Side-chain changes in a minibinder against a C-type lectin domain

The target was a C-type lectin domain-containing protein from Pleocyemata, shown as what may be one domain of it: MGSNTVLASVKSPDIHRDIYEYIIAYGLGGSFWLGASDVAVEGDWHWMDGSRVARGTPYWAIHSSFTGWIQEPDGGAEENCLALDSSMKYYFNDLSCSLLHHAVCEERL

The starting design was a minibinder of 68 residues: NPNRRGPIVSETTVEGLRLEVRKYRSYYVLYVFALDDDEPVHYRILDSLAELDVYARAAIDAAKEQLQ

Here is the predicted structure of the unmutated complex.
Amino acid sequence: MGSNTVLASVKSPDIHRDIYEYIIAYGLGGSFWLGASDVAVEGDWHWMDGSRVARGTPYWAIHSSFTGWIQEPDGGAEENCLALDSSMKYYFNDLSCSLLHHAVCEERL
Amino acid sequence: NPNRRGPIVSETTVEGLRLEVRKYRSYYVLYVFALDDDEPVHYRILDSLAELDVYARAAIDAAKEQLQ
């Protein structure tokens, strides 16, 4: 990542949809890293600017199971990085930081 | 920016929540709002309107939980 380029913070449903529209319009595929982690305190997700990532809806994925719906994040201590997950319609999911994915970046001005 | 949302194709009030379904390029979005708010408490991208029947209950429940 360049000195003025950081992983993106997605704090608005409209920004989230803009990114989704871009990904599908250009056929990009694959998952995309965002600028949040919970490495300092498990389960406590923060953006690069230190602000807290809102828990649950509207940003975190919800997916079906045989017993109902499961709300992300659910990955625990081994999944400390945040992605727009292609398998979850590009909603937020906690994934292992060792995985190789694309990145959504923004410039700090 | 709510002004850039696609056109409404369905709108209803249910269980104290305002629901809008809006059309986009090749998908729809279900938005769930508190009655007097334009910032959604929940939203769900839908591949087709048929998915509304599948996800509407979960979206309503998620929005209610968020508002607690």
């Amino acid at each position: 990542m360049g000195s003025n380029t950081v992983l993106a913070s997605v704090k608005s449903p409209d920004i989230h949809r803009d990114i989704y529209e871009y990904i599908i319009a250009y056929g990009l595929g694959g998952s995309f890293w965002l600028g949040a982690s919970d490495v300092a305190v498990e389960g406590d997700w923060h953006w690069m600017d230190g602000s807290r990532v809102a828990r649950g809806t509207p940003y975190w994925a919800i997916h079906s199971s045989f017993t109902g719906w499961i709300q992300e994040p659910d990955g625990g201590a081994e999944e400390n990085c945040l992605a727009l997950d292609s398998s979850m319609k590009y909603y937020f999911n906690d994934l292992s930081c060792s995985l190789l994915h694309h990145a959504v970046c923004e410039e700090r001005l | 920016n709510p002004n850039r949302r696609g056109p409404i194709v369905s709108e209803t009030t249910v269980e104290g929540l305002r629901l809008e379904v809006r059309k986009y390029r090749s998908y729809y979005v279900l938005y769930v709002f508190a009655l007097d708010d334009d910032e959604p408490v929940h939203y769900r991208i839908l591949d087709s309107l048929a998915e509304l029947d599948v996800y509407a209950r979960a979206a309503i429940d998620a929005a209610k939980e968020q508002l607690q």

The site on the target comprised a helical face (P13, D14, H16, R17, D18, Y20, E21 and I24), strand residues (I62, W69, I70, Q71 and Y91) and loop residues (R55, G56, T57, P58 and K89). The starting binder laid its fourth strand across this site, making backbone hydrogen bonds to the target's T57, K89 and Y91. Its N-terminal loop and Y27 met the helical face, while its helix reached the target's T57, W69 and K89.

All structures and binding changes described here came from a computational model, and none was measured. Each candidate was made from the running best and compared with it, and every change names a binder position.

1. The model's read on V41A was probably no real difference in affinity. V41, in the binder's fourth strand, had made a backbone hydrogen bond to the target's T57, whereas alanine only grazed the target's T57 and P58. Neither that bond nor the branched side chain appeared essential. The starting design remained the running best.

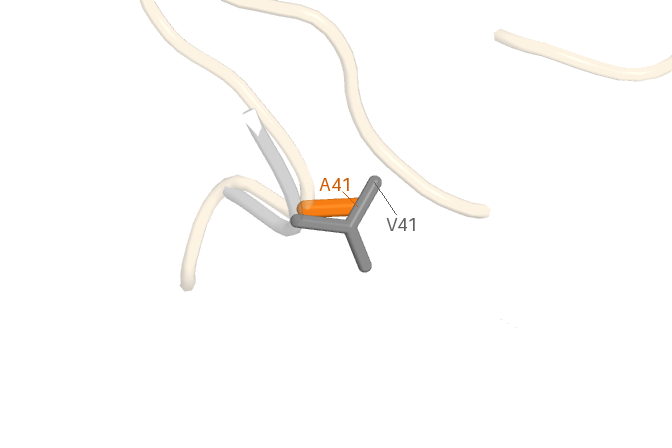
V41A is shown with the old side chain in gray and the new in orange; target residues are blue in close-ups, but none is near enough to be drawn here. Here and below, any dashes link polar atoms that lie close in one sampled model; the text follows the consensus of the predictions, so the two can differ.

2. Introduced together, R44Q/I45Y improved the predicted affinity. In the fourth strand, Q44 made a backbone hydrogen bond to the target's Y91, which arginine had only brushed. Y45 kept isoleucine's packing against the target's Y20 and Y91 and extended it to H16 and R17, adding a hydrogen bond to the R17 backbone while giving up a backbone bond to K89. A long aromatic side chain with a polar tip plausibly suited this partly aromatic, partly polar surface, although the two contributions could not be separated. The pair entered the running best.

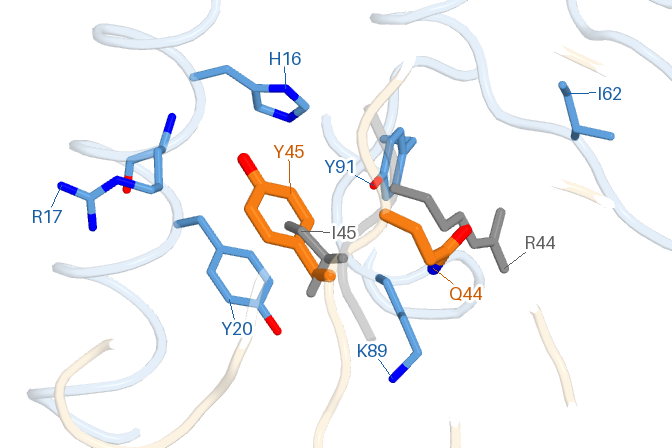
R44Q/I45Y is shown with the target's H16, R17, Y20, I62, K89 and Y91.

3. The predicted effect of H42A/Y45I on binding was unfavorable. Alanine still lay against the target's T57 but lacked histidine's hydrogen bond to it, and the binder's Q66 also lost its hold there. Restoring isoleucine at position 45 withdrew the contacts with the target's H16 and R17. The result was consistent with a useful tyrosine, though either change could have been responsible, and both were discarded.

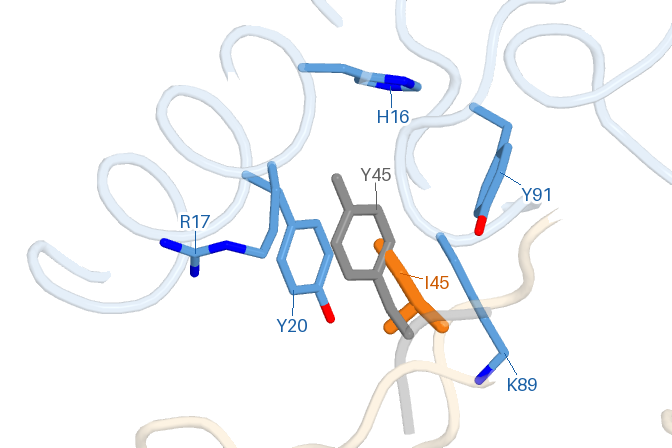
Y45I is shown with the target's H16, R17, Y20, K89 and Y91.

4. Following Q44H, the binder was predicted to bind more weakly. Histidine preserved the backbone hydrogen bond to the target's Y91 and added packing against K89, so the contacts did not explain the decline. An extra contact was no guarantee of a better design, and glutamine stayed.

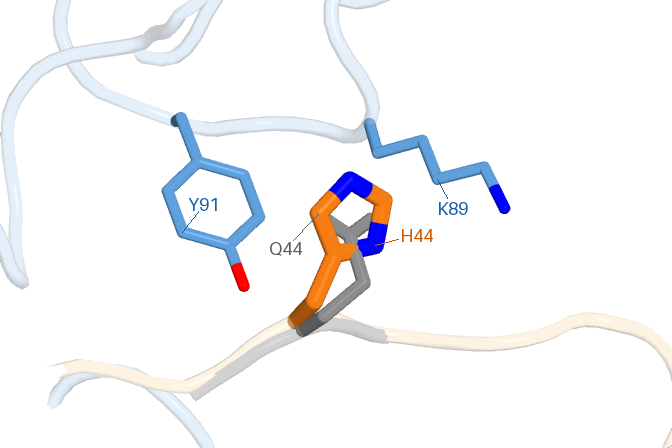
Q44H is shown with the target's K89 and Y91.

5. For R25Y/Y27F, the model pointed to a probable loss in affinity. Loop position 25 remained at the margin, close to the target's E21. In the third strand, F27 retained the packing on the target's R17, Y20 and E21, but without a hydroxyl it could not hydrogen-bond to R17 and E21. Leaving these charged residues against a purely nonpolar ring was the likelier cause, though it was not tested alone. Neither change was kept.

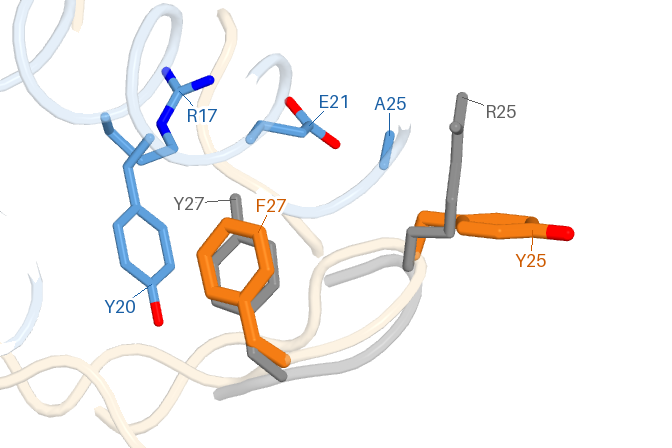
R25Y/Y27F is shown with the target's R17, Y20, E21 and A25.

6. With R25S in the binder, the computed affinity was essentially conserved. Serine formed a hydrogen bond to the target's E21, which arginine had scarcely reached, while the binder's P40 lost contact with the target's P13. Position 25 apparently needed neither length nor charge, lending some support to Y27F as the cause of the preceding loss. The running best was unchanged.

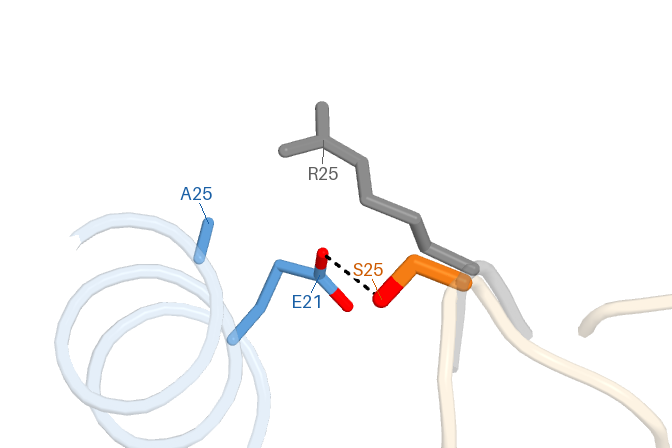
R25S is shown with the target's E21 and A25.

7. R4K/Q44L had an unfavorable effect on modelled binding. In the N-terminal loop, R4 had packed against the target's D14 and formed a salt bridge with D18. Lysine carried the same charge but did neither, perhaps because it lacks arginine's broad, flat hydrogen-bonding group. L44 rested on the target's Y91 without the former backbone hydrogen bond. New contacts from the binder's R5, H42 and Y45 did not compensate, and the pair was dropped.

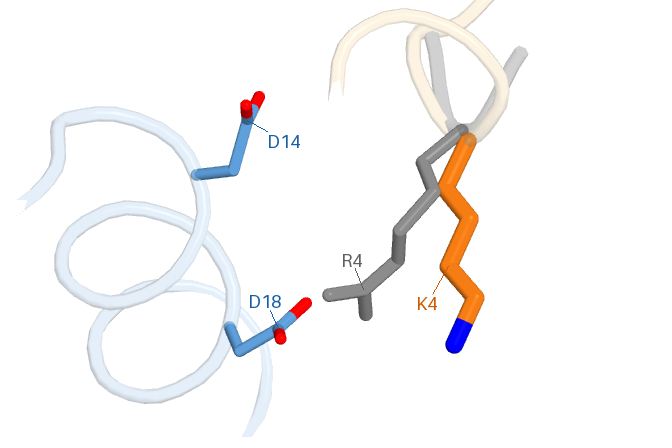
R4K is shown with the target's D14 and D18.

8. After Q44D/E51Q, the binder was expected to bind more weakly. The model could not place it reliably on the target, so no new contacts could be read. Glutamine at helix position 51 removed the charge that had paired with the target's K89, while aspartate put a charge where Q44 had bonded through its backbone to Y91. Either might have unsettled the interface, and neither was retained.

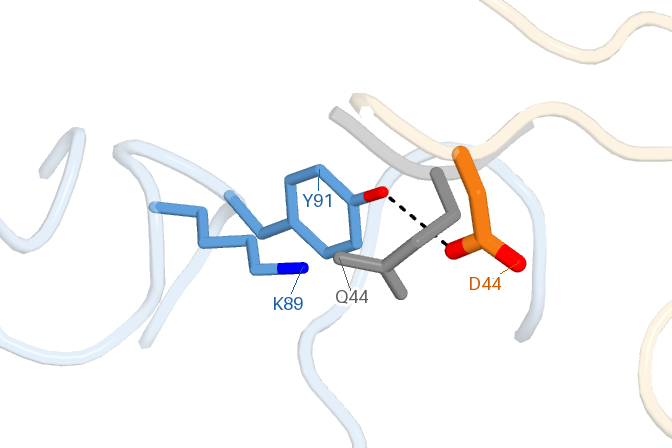
Q44D is shown with the target's K89 and Y91.

9. The computed verdict on Y43W/Y45E was a probable large loss in affinity. No dependable binding arrangement emerged. The two tyrosines of the fourth strand had together covered the target's P13, H16, R17, Y20, P58 and Y91. Tryptophan may have been too bulky for the first position, and glutamate offered a charge in place of a packing ring at the second. The running best kept both tyrosines.

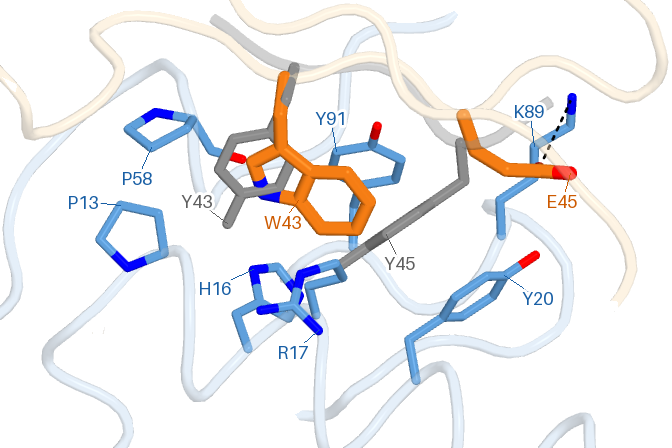
Y43W/Y45E is shown with the target's P13, H16, R17, Y20, P58, K89 and Y91.

10. Introduced into the binder's helix, A62F improved the predicted affinity. Alanine had hardly reached the target's T57 and I62, whereas phenylalanine packed against the target's I62, W69 and Q71. Elsewhere, the binder's Y55 settled on the target's W69 and its Y45 gained a hydrogen bond to H16, although its Q66 lost one to the T57 backbone. The gain belonged to this single change, most likely because the ring covered a largely hydrophobic patch left underused by a methyl group. A62F joined the running best.

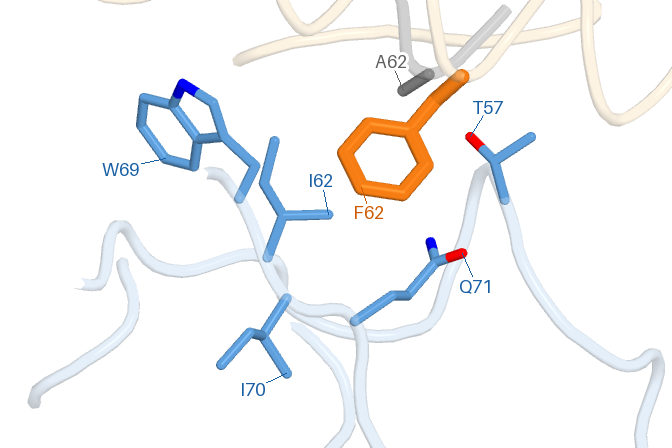
A62F is shown with the target's T57, I62, W69, I70 and Q71.

11. The modelled effect of E51Y/A58L on binding was strongly unfavorable. The position of the binder on the target became uncertain. Tyrosine could not reproduce the salt bridge from E51 to the target's K89, and leucine may have crowded the spot where A58, further along the helix, had lain against the target's W69. The two possibilities could not be distinguished, and the pair was set aside.

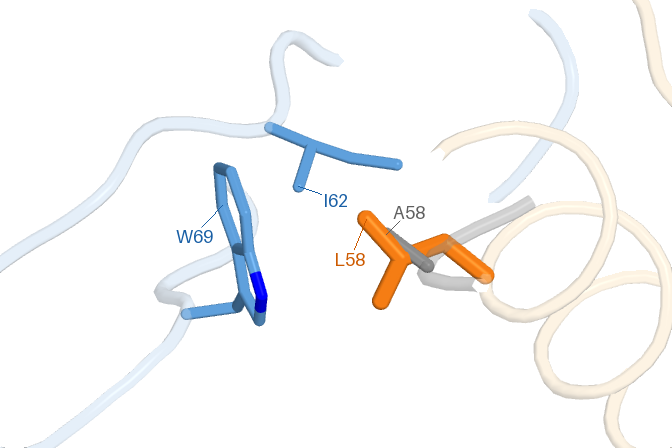
A58L is shown with the target's I62 and W69.

12. Following R25K/Y55R, predicted binding was much weaker. Position 25 was again peripheral. In the helix, however, Y55 had packed on the target's W69 and K89, and arginine gave up that packing while bringing a positive charge close to K89. Lost aromatic contact and charge repulsion offered the most plausible account, and the binder's Y45 also lost its hydrogen bond to the target's H16. Neither change was carried forward.

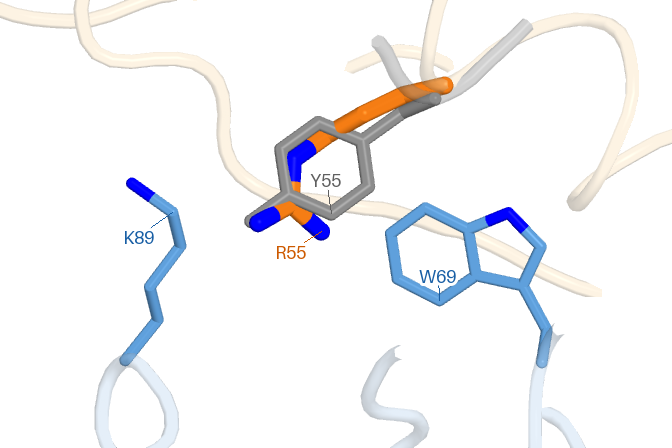
Y55R is shown with the target's W69 and K89.

13. For Q44L/E51Y, the model indicated a probable steep fall in affinity. It found no trustworthy placement for the binder. Q44 made only glancing contacts in the running best, and leucine there had still allowed a defined complex in candidate 7. Suspicion therefore fell mainly on the loss of the salt bridge from E51 to the target's K89. The running best stood.

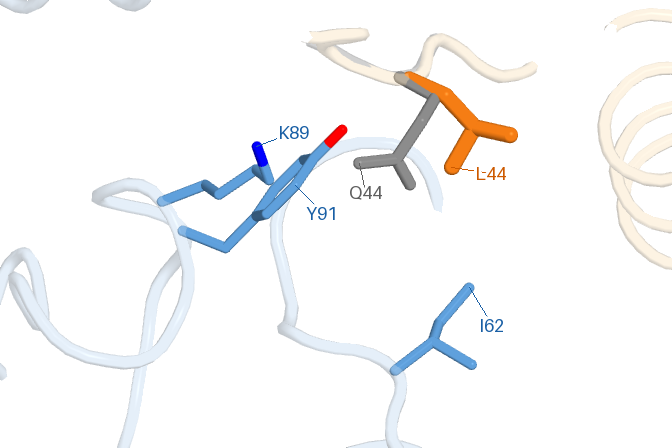
Q44L is shown with the target's I62, K89 and Y91.

14. With E51L/F62V introduced, the computed affinity was severely compromised. Once more the binding arrangement was unresolved. Leucine could not pair with the charge of the target's K89, and valine was probably too short to cover the target's I62, W69 and Q71 as phenylalanine had. Both changes were rejected.

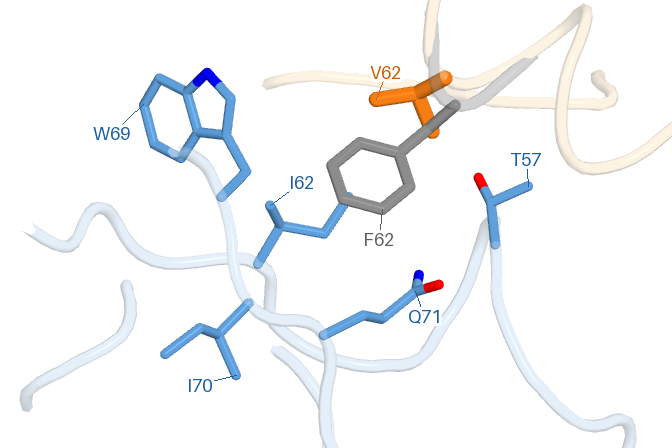
F62V is shown with the target's T57, I62, W69, I70 and Q71.

15. The predicted effect of Y43Q/A58P on binding was strongly favorable. Y43 had packed on the target's P13, H16, P58 and Y91 and hydrogen-bonded to H16. The slimmer glutamine kept the P13 packing and the backbone bond to Y91, and made a new hydrogen bond to the P13 backbone. Proline lay against the target's W69, as alanine had. Elsewhere, the binder's R5 paired with the target's D14, its Q66 bonded to the R55 backbone, and its H42 traded a hydrogen bond to T57 for packing on Y91. Proline often stacks well on tryptophan but can distort a helix, so the complex may have reseated slightly. The contacts did not clearly account for so large a gain or assign it to either change. Both entered the running best.

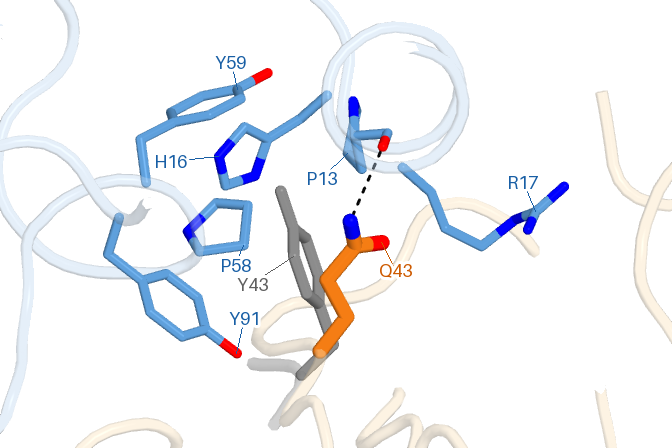
Y43Q is shown with the target's P13, H16, R17, P58, Y59 and Y91.

16. After R5Y/D47G, the binder was expected to bind far more weakly. Both changes removed salt bridges from binder loops: R5 had paired with the target's D14, and D47 with its K89. Tyrosine found no stable partner, glycine only skimmed K89, and the binder's N1, P40 and H42 lost contacts as well. Charge pairing at these edges seemed to matter, though the share of each was unknown. The pair was not kept.

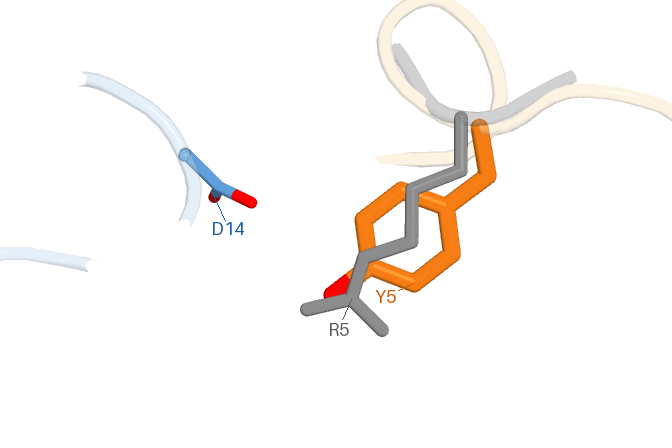
R5Y is shown with the target's D14.

17. The model's read on P58R was probably a large loss in affinity. Arginine lay against the target's I62 instead of W69, and the binder's V54 and Y55 lost their packing on W69 too. A long, charged side chain thus appeared to disrupt the whole cluster around the tryptophan. This favored proline over arginine, without showing that it surpassed the original alanine. Proline stayed.

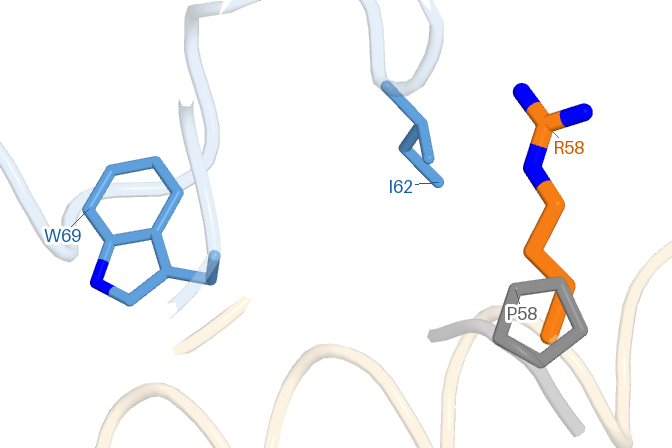
P58R is shown with the target's I62 and W69.

The best design overall was candidate 15, carrying Y43Q/R44Q/I45Y/A58P/A62F. It was predicted to bind far better than the starting design, through a confidently modelled interface.

Its sequence was: NPNRRGPIVSETTVEGLRLEVRKYRSYYVLYVFALDDDEPVHQQYLDSLAELDVYARPAIDFAKEQLQ

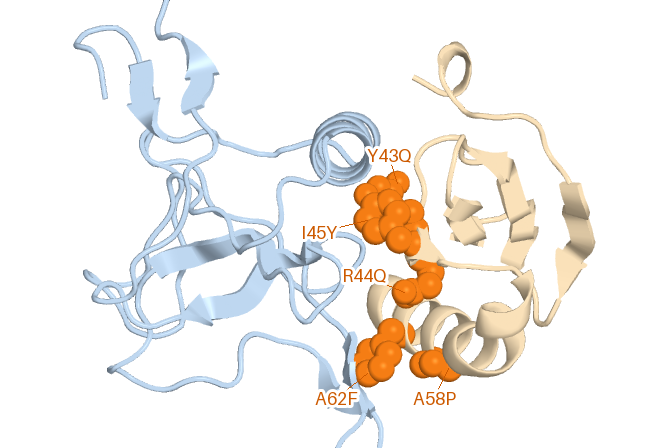
The final complex is shown with the target in pale blue, the binder in pale orange and the side chains that differ from the start as orange spheres.

Against this target, the predictions favored a binder strand hydrogen-bonded through its backbone to the target's Y91, with a tyrosine at position 45 spanning the target's H16, R17, Y20 and Y91. Glutamine was preferred to histidine at position 44, and glutamine at 43 did well alongside proline at 58. Around the target's W69, they favored close, largely nonpolar packing from the binder's helix: V54, Y55, a compact residue at 58 and phenylalanine at 62, the only gain traced to a single change.

At the edges, the predictions favored complementary polar groups: the binder's R4 and R5 against the target's D18 and D14, its Y27 hydroxyl against R17 and E21, and its D47 and E51 against K89. This evidence came from paired changes, but every candidate that replaced E51 lost a reliable placement. Binder positions 25 and 41 tolerated smaller residues. The features to avoid were a positive charge or a missing acid beside the target's K89, a long side chain at binder position 58, and the removal of the aromatic rings at binder positions 45, 55 and 62.